Student: The starting design is an antibody Fv with these heavy and light chains: VH: QVQLQESGPGLVKPSQTLSLTCSFSGFSLSNDYYILGWIRQPSGKGLEWLAYIEDSGDTYYNPSLKSRLTISKDTSKNQVSLKITSVTAADTAVYFCARGSVTEFAYWGQGTLVTVSS VL: DIQMTQSTSSLSASVGDRVTITCRASQRVGIFVAWYQQKPGKAVKLLIYYASTLQSGVPSRFSGSGSGTDYTLTISSLQQEDFATYFCQQMYFFTQTFGQGTKLEIK

Its target is a heme-binding protein from Pseudomonadota, or possibly one domain of it: MSKMKQKLFAGFFAAGSMVVAFSAGAQVSTSGYVLPMNLALQGALEAVQTCAAKGYDVTATVVDVAGTPQVVLRGDHATIHTKDTAYRKAYTIVTMGPIFHLDVTSQFLDTLAKYPPLAAQGLAATPNVLALPGGAAIKVHDEIVAGIGVGGSPGGDKDEACAKAGVAKIQAGLPH

Structure prediction before any mutation:
Amino acid sequence: MSKMKQKLFAGFFAAGSMVVAFSAGAQVSTSGYVLPMNLALQGALEAVQTCAAKGYDVTATVVDVAGTPQVVLRGDHATIHTKDTAYRKAYTIVTMGPIFHLDVTSQFLDTLAKYPPLAAQGLAATPNVLALPGGAAIKVHDEIVAGIGVGGSPGGDKDEACAKAGVAKIQAGLPH
Amino acid sequence: QVQLQESGPGLVKPSQTLSLTCSFSGFSLSNDYYILGWIRQPSGKGLEWLAYIEDSGDTYYNPSLKSRLTISKDTSKNQVSLKITSVTAADTAVYFCARGSVTEFAYWGQGTLVTVSS
Amino acid sequence: DIQMTQSTSSLSASVGDRVTITCRASQRVGIFVAWYQQKPGKAVKLLIYYASTLQSGVPSRFSGSGSGTDYTLTISSLQQEDFATYFCQQMYFFTQTFGQGTKLEIK
Repeated sequence: MSKMKQKLFAGFFAAGSMVVAFSAGAQVSTSGYVLPMNLALQGALEAVQTCAAKGYDVTATVVDVAGTPQVVLRGDHATIHTKDTAYRKAYTIVTMGPIFHLDVTSQFLDTLAKYPPLAAQGLAATPNVLALPGGAAIKVHDEIVAGIGVGGSPGGDKDEACAKAGVAKIQAGLPH
Repeated sequence: QVQLQESGPGLVKPSQTLSLTCSFSGFSLSNDYYILGWIRQPSGKGLEWLAYIEDSGDTYYNPSLKSRLTISKDTSKNQVSLKITSVTAADTAVYFCARGSVTEFAYWGQGTLVTVSS
Repeated sequence: DIQMTQSTSSLSASVGDRVTITCRASQRVGIFVAWYQQKPGKAVKLLIYYASTLQSGVPSRFSGSGSGTDYTLTISSLQQEDFATYFCQQMYFFTQTFGQGTKLEIK
């Protein structure tokens, strides 16, 4: 089974603190890059419009590396629950993404499947984490610098396609 | 640079299957969001959308032609392919591949002429 | 099926003219309309997407407008290189259709 990840798992059960993660530096941005608001807006808008072209009414949320919302766009007719689901998917990719090297939150589901059920449930129950597809990482030099989350389509896989479209829209404006 | 290049047989006999391939550079089919489409243009006529495939593998077809069309991709070769079964002279056209999103095709190939003749 | 109709197949104009090309959808397609330029021997070029958003690298004399069912492409001061065929396209709800095209010719 896996092996080094169990240490983080055990730390996770100890009062909801990310004691191991600790550790901070490996799990948090080291580049100092801050996604400009205009790029975050372009990414969120492209995600909303991509879903709208498919007939899906969604909210897209971009968060910084701390999980702080930078842009929230509720598409026309998107329901109120998407405020929370889009945010939590974005939060998940910027918090769990650096730990587990995720590009999208659907990969987090694959990661959880590798742990004992009780430990996976504990990790998924972390405040603001949502173990659903629909979040995508915004990366500079392979480092997660922000995250985009989408909620409101009739499946998390469809939300995630729209989140990825948002990331793709802004890719050329990121440092290389 | 994003670049697309169509290749095809040039000449196909009626009732056979037409196979087309589009090769890409400047983006990866395994890592990027995209749609890839096929559009054709008979001589002196307008553009007709045939099919597209998303990065997810989901496929969509022109309803009037759906029974004869198959679009597929090969991510390891950076290629997308289109097959058209039971061709007739009406399938003679320039065939374009294009890359974009669900809202527009931003990049087009130069096109490849396919003639259906005995 | 959503039909896109460009009622004018050919349009004559002079350099410097303001030119408007129209496209009508058979049902509402919102902002999900794109405009393309085609010249013989050249790749098809995207001009406008989302009904009114100018594609990067396209001259600012091109603009798009419309919502619902009626869409226009406008060239504010026609240049010699703008003589071409122009197509509208809808990309709403998984299917795609092109208008018949409008050929813009020298008067």

How does the design sit on the target?

Tutor: Every structure here is computed, and every effect comes from comparing predicted interfaces, with nothing measured. Numbering runs sequentially along each chain, not by an antibody scheme.

The design spans two helical stretches of the target. On one, heavy E54 forms a salt bridge with target K54, heavy V102 rests on T50, and light F32 covers A52 and A53. Light Y50 hydrogen-bonds to E46 and lies against Q49. Light F93 and F94 both touch K54, and F93 also meets G55 and makes a backbone-to-backbone hydrogen bond with A53. On the other stretch, heavy Y33 lies over K164 and A165, heavy D55 pairs with K164, and light Y49, a framework residue, hydrogen-bonds to K169. This design is the first incumbent, the one a mutant has to beat.

Student: What happens with heavy S101R and light Y50L?

Tutor: Predicted affinity decreases sharply. In the incumbent, heavy S101 in CDR-H3 only grazes target E46, while light Y50 in CDR-L2 engages both E46 and Q49. Leucine has neither tyrosine's ring nor its hydroxyl, but the mutant cannot be placed reliably on the target, so neither change can be singled out.

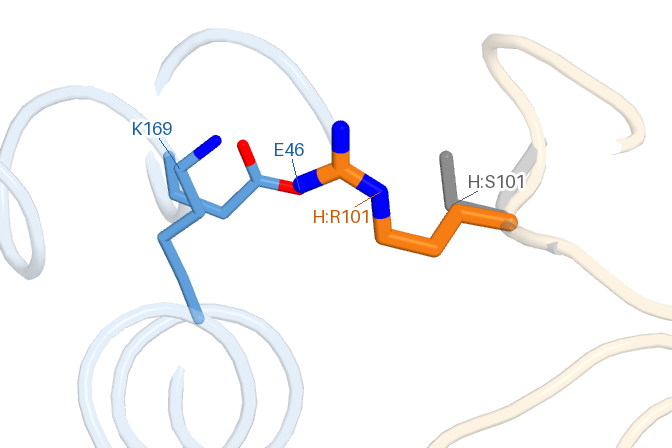
Heavy S101R is shown with target E46 and K169, with the old side chain in gray, the new one in orange and the target's residues in blue. In every panel, a dashed line is a polar contact in that particular model; the text counts only contacts that most of the models share.

Student: How about heavy V102K with light I31A?

Tutor: There is a large decrease in predicted affinity. Heavy V102 offers a nonpolar surface to target T50, whereas light I31 in CDR-L1 hardly reaches Q49. The new contacts are uncertain, though a lysine might be unwelcome so near target K54.

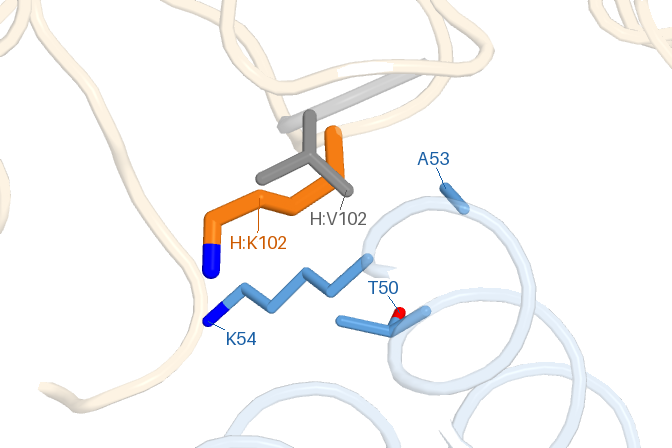
Heavy V102K is laid onto the incumbent's pose beside target T50, A53 and K54.

Student: And heavy E54T together with heavy S101L?

Tutor: Predicted affinity decreases steeply, and no dependable pose emerges. Threonine has no charge to sustain the salt bridge from heavy E54 in CDR-H2 to target K54, and leucine adds nonpolar bulk near target E46. Either could be responsible.

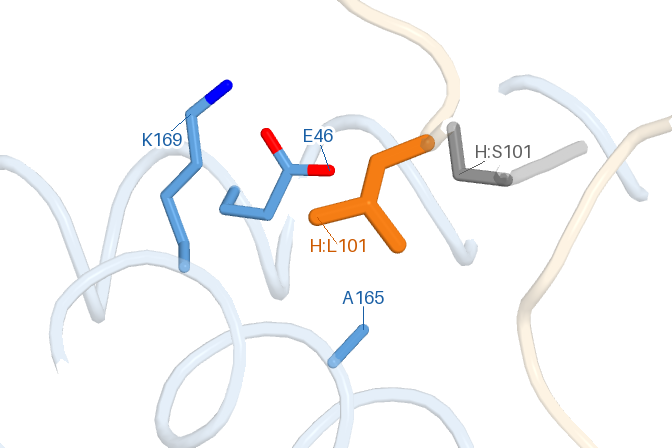
Heavy S101L appears with target E46, A165 and K169.

Student: What does heavy D55G do alone?

Tutor: It greatly decreases predicted affinity. This CDR-H2 aspartate pairs with target K164, and glycine removes the side chain while making the backbone more flexible. The lost salt bridge is a likely cause, though without a trustworthy pose a looser loop remains possible too.

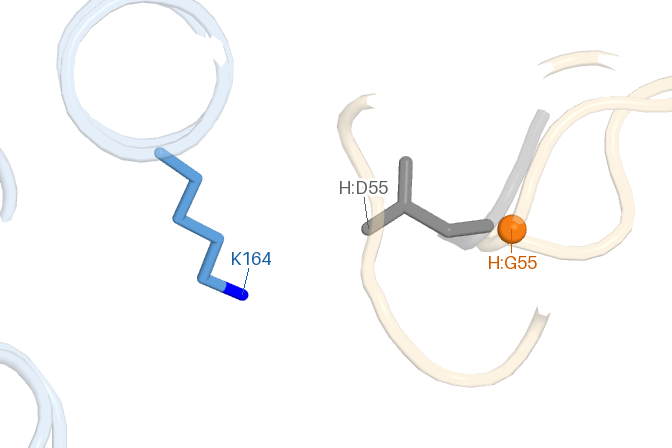
Heavy D55G is shown next to target K164.

Student: What about light Y50I plus light F94L?

Tutor: Predicted affinity decreases by a wide margin. Two aromatic rings go at once, one lying against target Q49 and the other, in CDR-L3, against K54. Branched side chains may fit less well than flat rings, but the mutant's placement is too uncertain to show that.

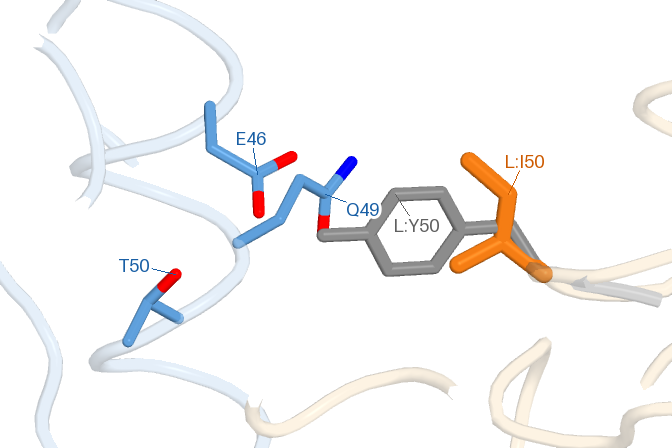
Light Y50I is overlaid on the incumbent's pose with target E46, Q49 and T50.

Student: Suppose the changes are heavy S101I and light F93S?

Tutor: The result is a steep decrease in predicted affinity, with no reliable pose. Isoleucine enlarges the small residue beside target E46, and serine removes the ring resting on target K54 and G55. The hydrogen bond to A53 uses the backbone, so serine could in principle keep it.

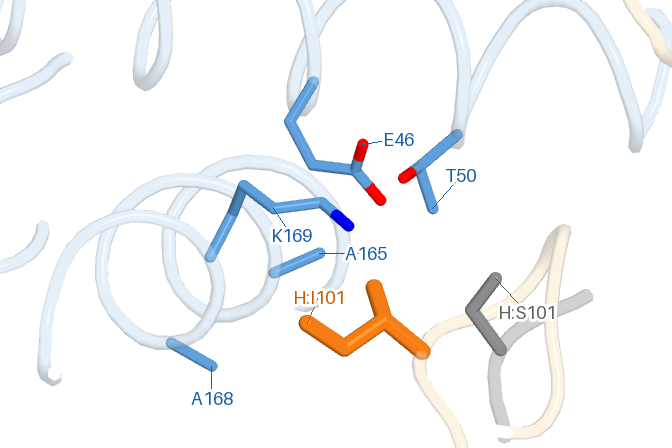
Heavy S101I is drawn among target E46, T50, A165, A168 and K169.

Student: How do heavy E54D and light I31Y fare?

Tutor: Predicted affinity decreases heavily. Aspartate keeps the charge that pairs with target K54 but is one carbon shorter, so it may fall short. Tyrosine puts a large ring where isoleucine just brushes Q49. With the pose unresolved, both explanations are tentative.

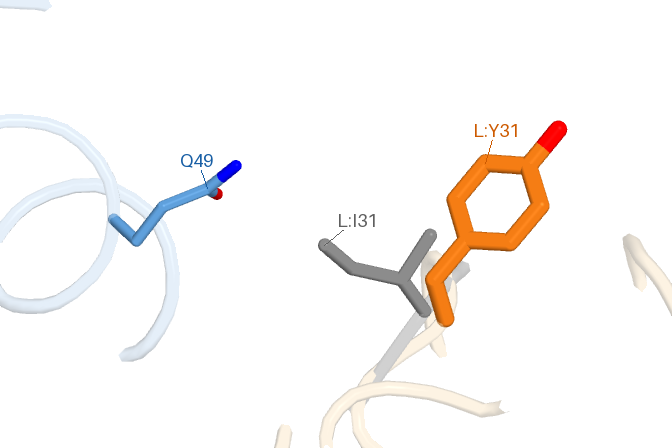
Light I31Y is placed on the incumbent's pose near target Q49.

Student: And heavy Y33W with light Y50V?

Tutor: This pair also brings a large decrease in predicted affinity. Heavy Y33 in CDR-H1 lies against target K164 and A165, where tryptophan may be too bulky, and valine removes the ring beside Q49. No clear pose results. All three aliphatic replacements at light 50 fare poorly, though each comes with a second change.

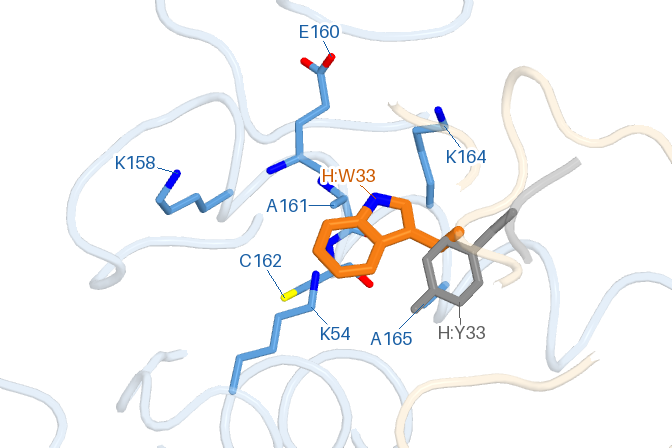
Heavy Y33W is superimposed on the incumbent's pose, with target residues including A161, K164 and A165.

Student: What does heavy E104R do alone?

Tutor: Predicted affinity increases greatly, and this mutant becomes the incumbent. The CDR-H3 glutamate has no lasting contact with the target, whereas arginine forms a salt bridge with target E46. A long, positive side chain suits that acidic spot. It also comes close to the like charge of target K169, but the new pairing apparently outweighs any repulsion.

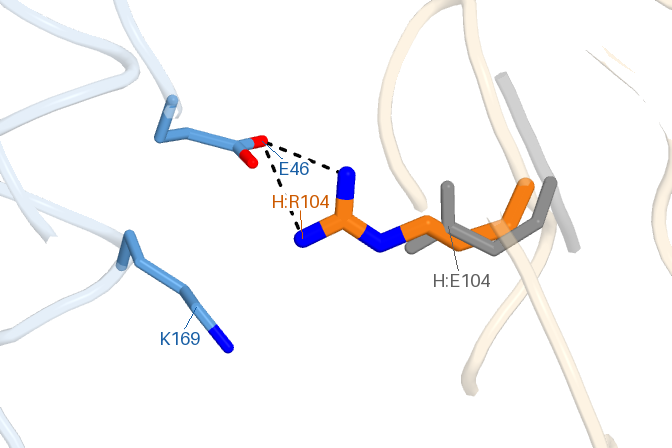
Heavy E104R is shown with target E46 and K169.

Student: With heavy R104 carried forward, what about light F32H?

Tutor: Predicted affinity decreases sharply. The CDR-L1 phenylalanine covers target A52 and A53, whose methyl groups make a small nonpolar patch. Histidine is smaller and more polar, so it probably suits that patch poorly, although the mutant has no credible pose to inspect.

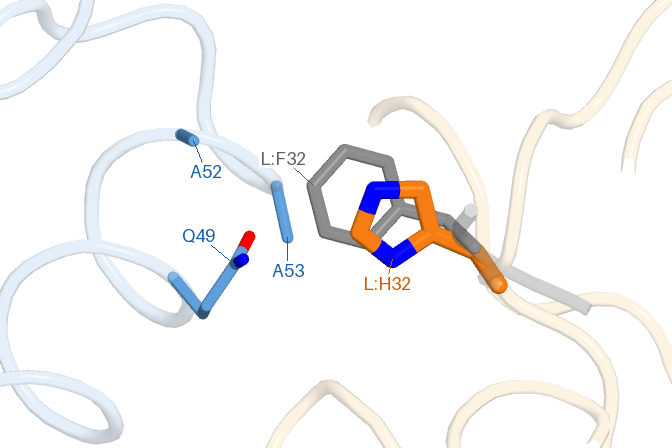
Light F32H appears beside target Q49, A52 and A53.

Student: What comes of light Y92F and light F94D?

Tutor: Predicted affinity decreases, and the binder adopts a different pose. Light Y92 in CDR-L3 touches target A53, while its replacement meets K54 and A161. Light D94 swaps a ring's contact with K54 for a salt bridge. That looks attractive locally, but with the pose altered, these contacts alone do not explain the decrease.

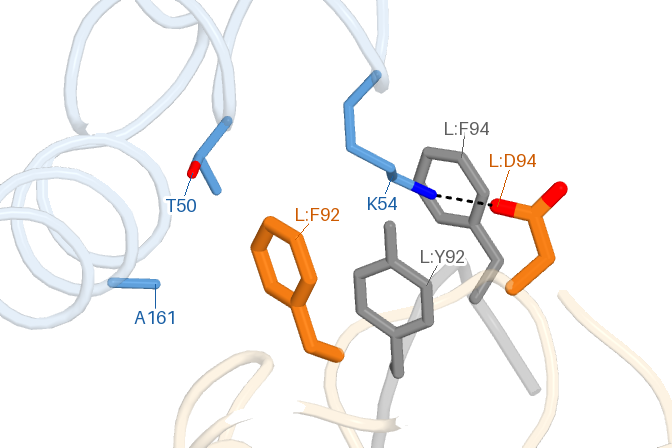
Light Y92F and F94D are shown with target T50, K54 and A161, with the old binder laid onto the new pose.

Student: How about heavy Y33F and light Y49F?

Tutor: Predicted affinity decreases a great deal. Each change removes only a hydroxyl. Light F49 cannot make tyrosine's side-chain hydrogen bond to target K169, while heavy F33 retains a ring that could lie on K164 and A165. The missing bond is a plausible cause, but the pose is uncertain and either hydroxyl may matter.

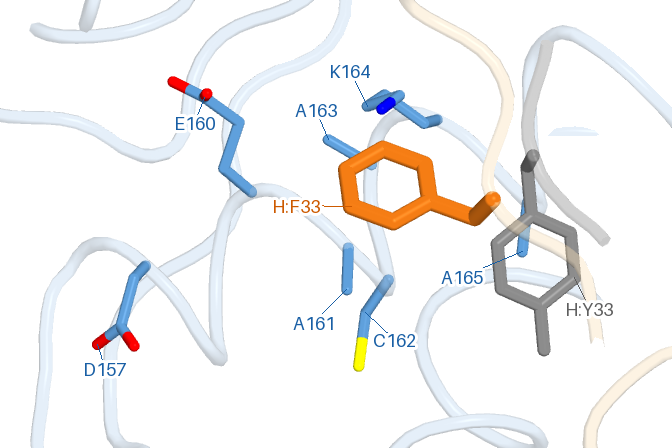
Heavy Y33F is set onto the incumbent's pose, with target residues including E160, A161, K164 and A165.

Student: And light F93K with light Q96V?

Tutor: Predicted affinity increases, so both changes join heavy R104 in the new incumbent. Light K93 gives up the ring's contacts with target K54 and G55 but keeps the backbone hydrogen bond to A53, suggesting that the ring is dispensable. Neither glutamine nor valine at light 96, also in CDR-L3, touches the target consistently. The contacts leave the gain unexplained.

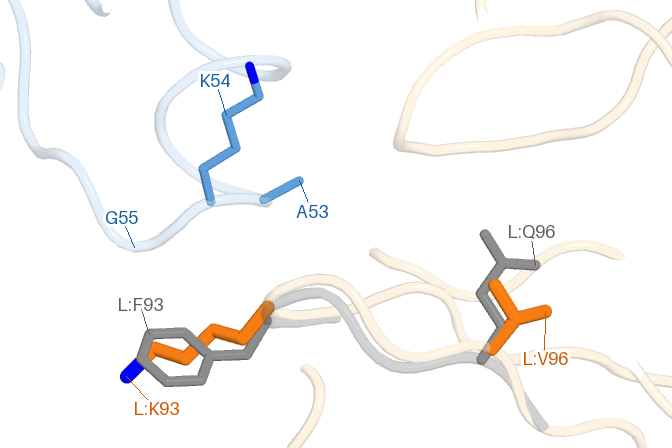
Light F93K and Q96V are drawn with target A53, K54 and G55.

Student: What if heavy Y33F is paired with heavy S101D?

Tutor: A large decrease in predicted affinity follows. In this incumbent, heavy Y33 touches target K164, A165 and A168, and phenylalanine keeps only the two alanines. Heavy D101 puts a negative charge near target E46, where serine is neutral. Repulsion and lost packing could both contribute.

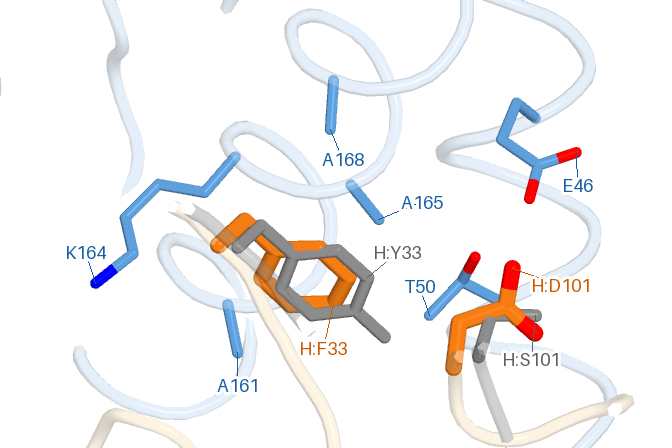
Heavy Y33F and S101D appear with target residues including E46, K164, A165 and A168.

Student: What happens with heavy V102Y and light F94W?

Tutor: They increase predicted affinity, and the mutant takes over as incumbent. Heavy V102 by now touches target T50 and K54, and tyrosine keeps both while reaching A53 as well. Light W94 has no steady contact to replace the old one with K54, and heavy Y33 loses A168. Broader coverage of the helix by heavy Y102 is a reasonable explanation, but no mutant separates the two changes.

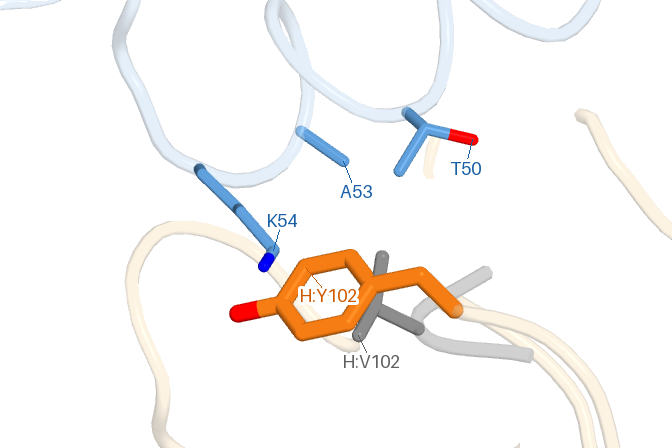
Heavy V102Y is shown against target T50, A53 and K54.

Student: How do heavy Y102I and heavy R104N compare?

Tutor: Predicted affinity decreases steeply. Isoleucine keeps target T50 and K54 but loses A53, and the short, neutral asparagine loses the salt bridge to E46. New contacts, heavy Y33 with T50 and light Y50 with E46, evidently do not compensate. This agrees with the earlier gain from arginine alone, though the lost ring may share the blame.

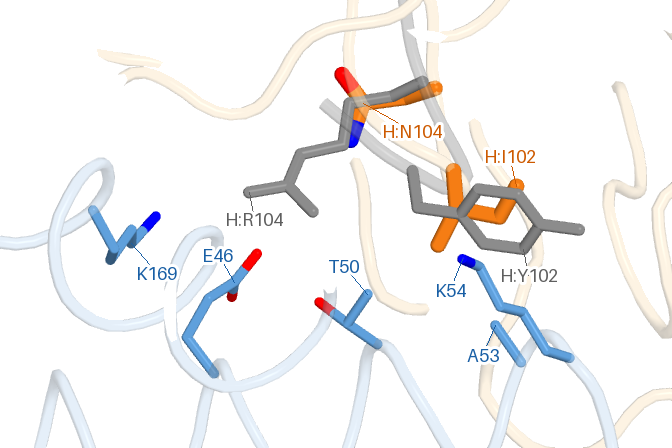
Heavy Y102I and R104N are drawn with target E46, T50, A53, K54 and K169.

Student: What about light Y50W?

Tutor: Predicted affinity is essentially unchanged, so the incumbent keeps its tyrosine. Tryptophan loses the hydrogen bond to target E46 but lies across L45, E46 and Q49, and light F32 gains contact with Q49. Wider packing seems to offset the missing bond. Set beside leucine, isoleucine and valine, this suggests that an aromatic face matters more here than the hydroxyl.

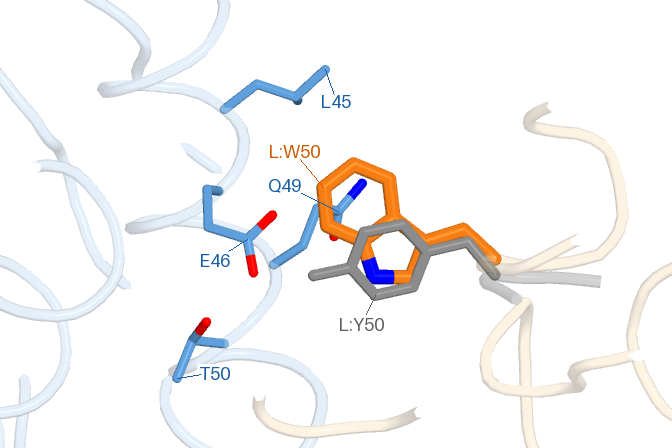
Light Y50W appears with target L45, E46, Q49 and T50.

Student: Which design ranks highest overall?

Tutor: The one carrying heavy V102Y and E104R with light F93K, F94W and Q96V. Its predicted affinity is far above that of the start, and its interface is modelled with confidence. Its sequences are: VH: QVQLQESGPGLVKPSQTLSLTCSFSGFSLSNDYYILGWIRQPSGKGLEWLAYIEDSGDTYYNPSLKSRLTISKDTSKNQVSLKITSVTAADTAVYFCARGSYTRFAYWGQGTLVTVSS VL: DIQMTQSTSSLSASVGDRVTITCRASQRVGIFVAWYQQKPGKAVKLLIYYASTLQSGVPSRFSGSGSGTDYTLTISSLQQEDFATYFCQQMYKWTVTFGQGTKLEIK

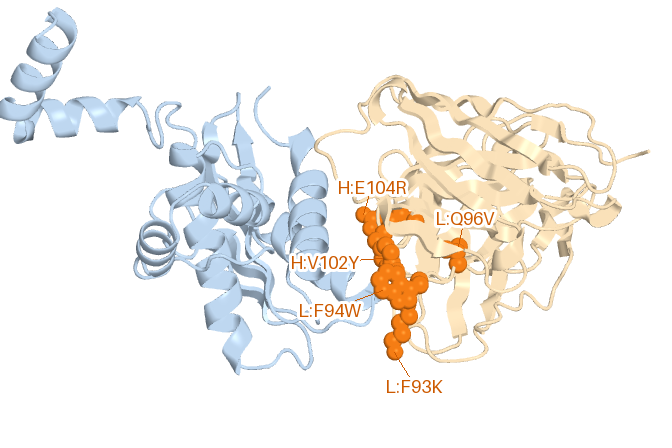
The whole final complex is shown with the target in pale blue, the binder in pale orange and the side chains that differ from the start as orange spheres.

Student: So what does this target want from a binder?

Tutor: The predictions favor matching the charges on its helices: arginine at heavy 104 for target E46, aspartate at heavy 55 for K164, and glutamate at heavy 54 for K54. They also favor aromatic rings over the helical surface: light F32 on A52 and A53, heavy Y102 across T50, A53 and K54, heavy Y33 on A161, K164 and A165, and tyrosine or tryptophan at light 50 beside Q49. Light Y49 adds a hydrogen bond to K169, while light Y92 and the backbone of light 93 meet A53.

Single changes give the firmest support to heavy R104, heavy D55 and light F32, so the clearest things to avoid are losing those two salt bridges and putting a more polar ring on the alanine patch. Paired changes argue more tentatively against bulk or negative charge at heavy 101, lysine at heavy 102, a shorter side chain at heavy 54, aliphatic residues at light 50, and replacing the tyrosines at heavy 33 and light 49.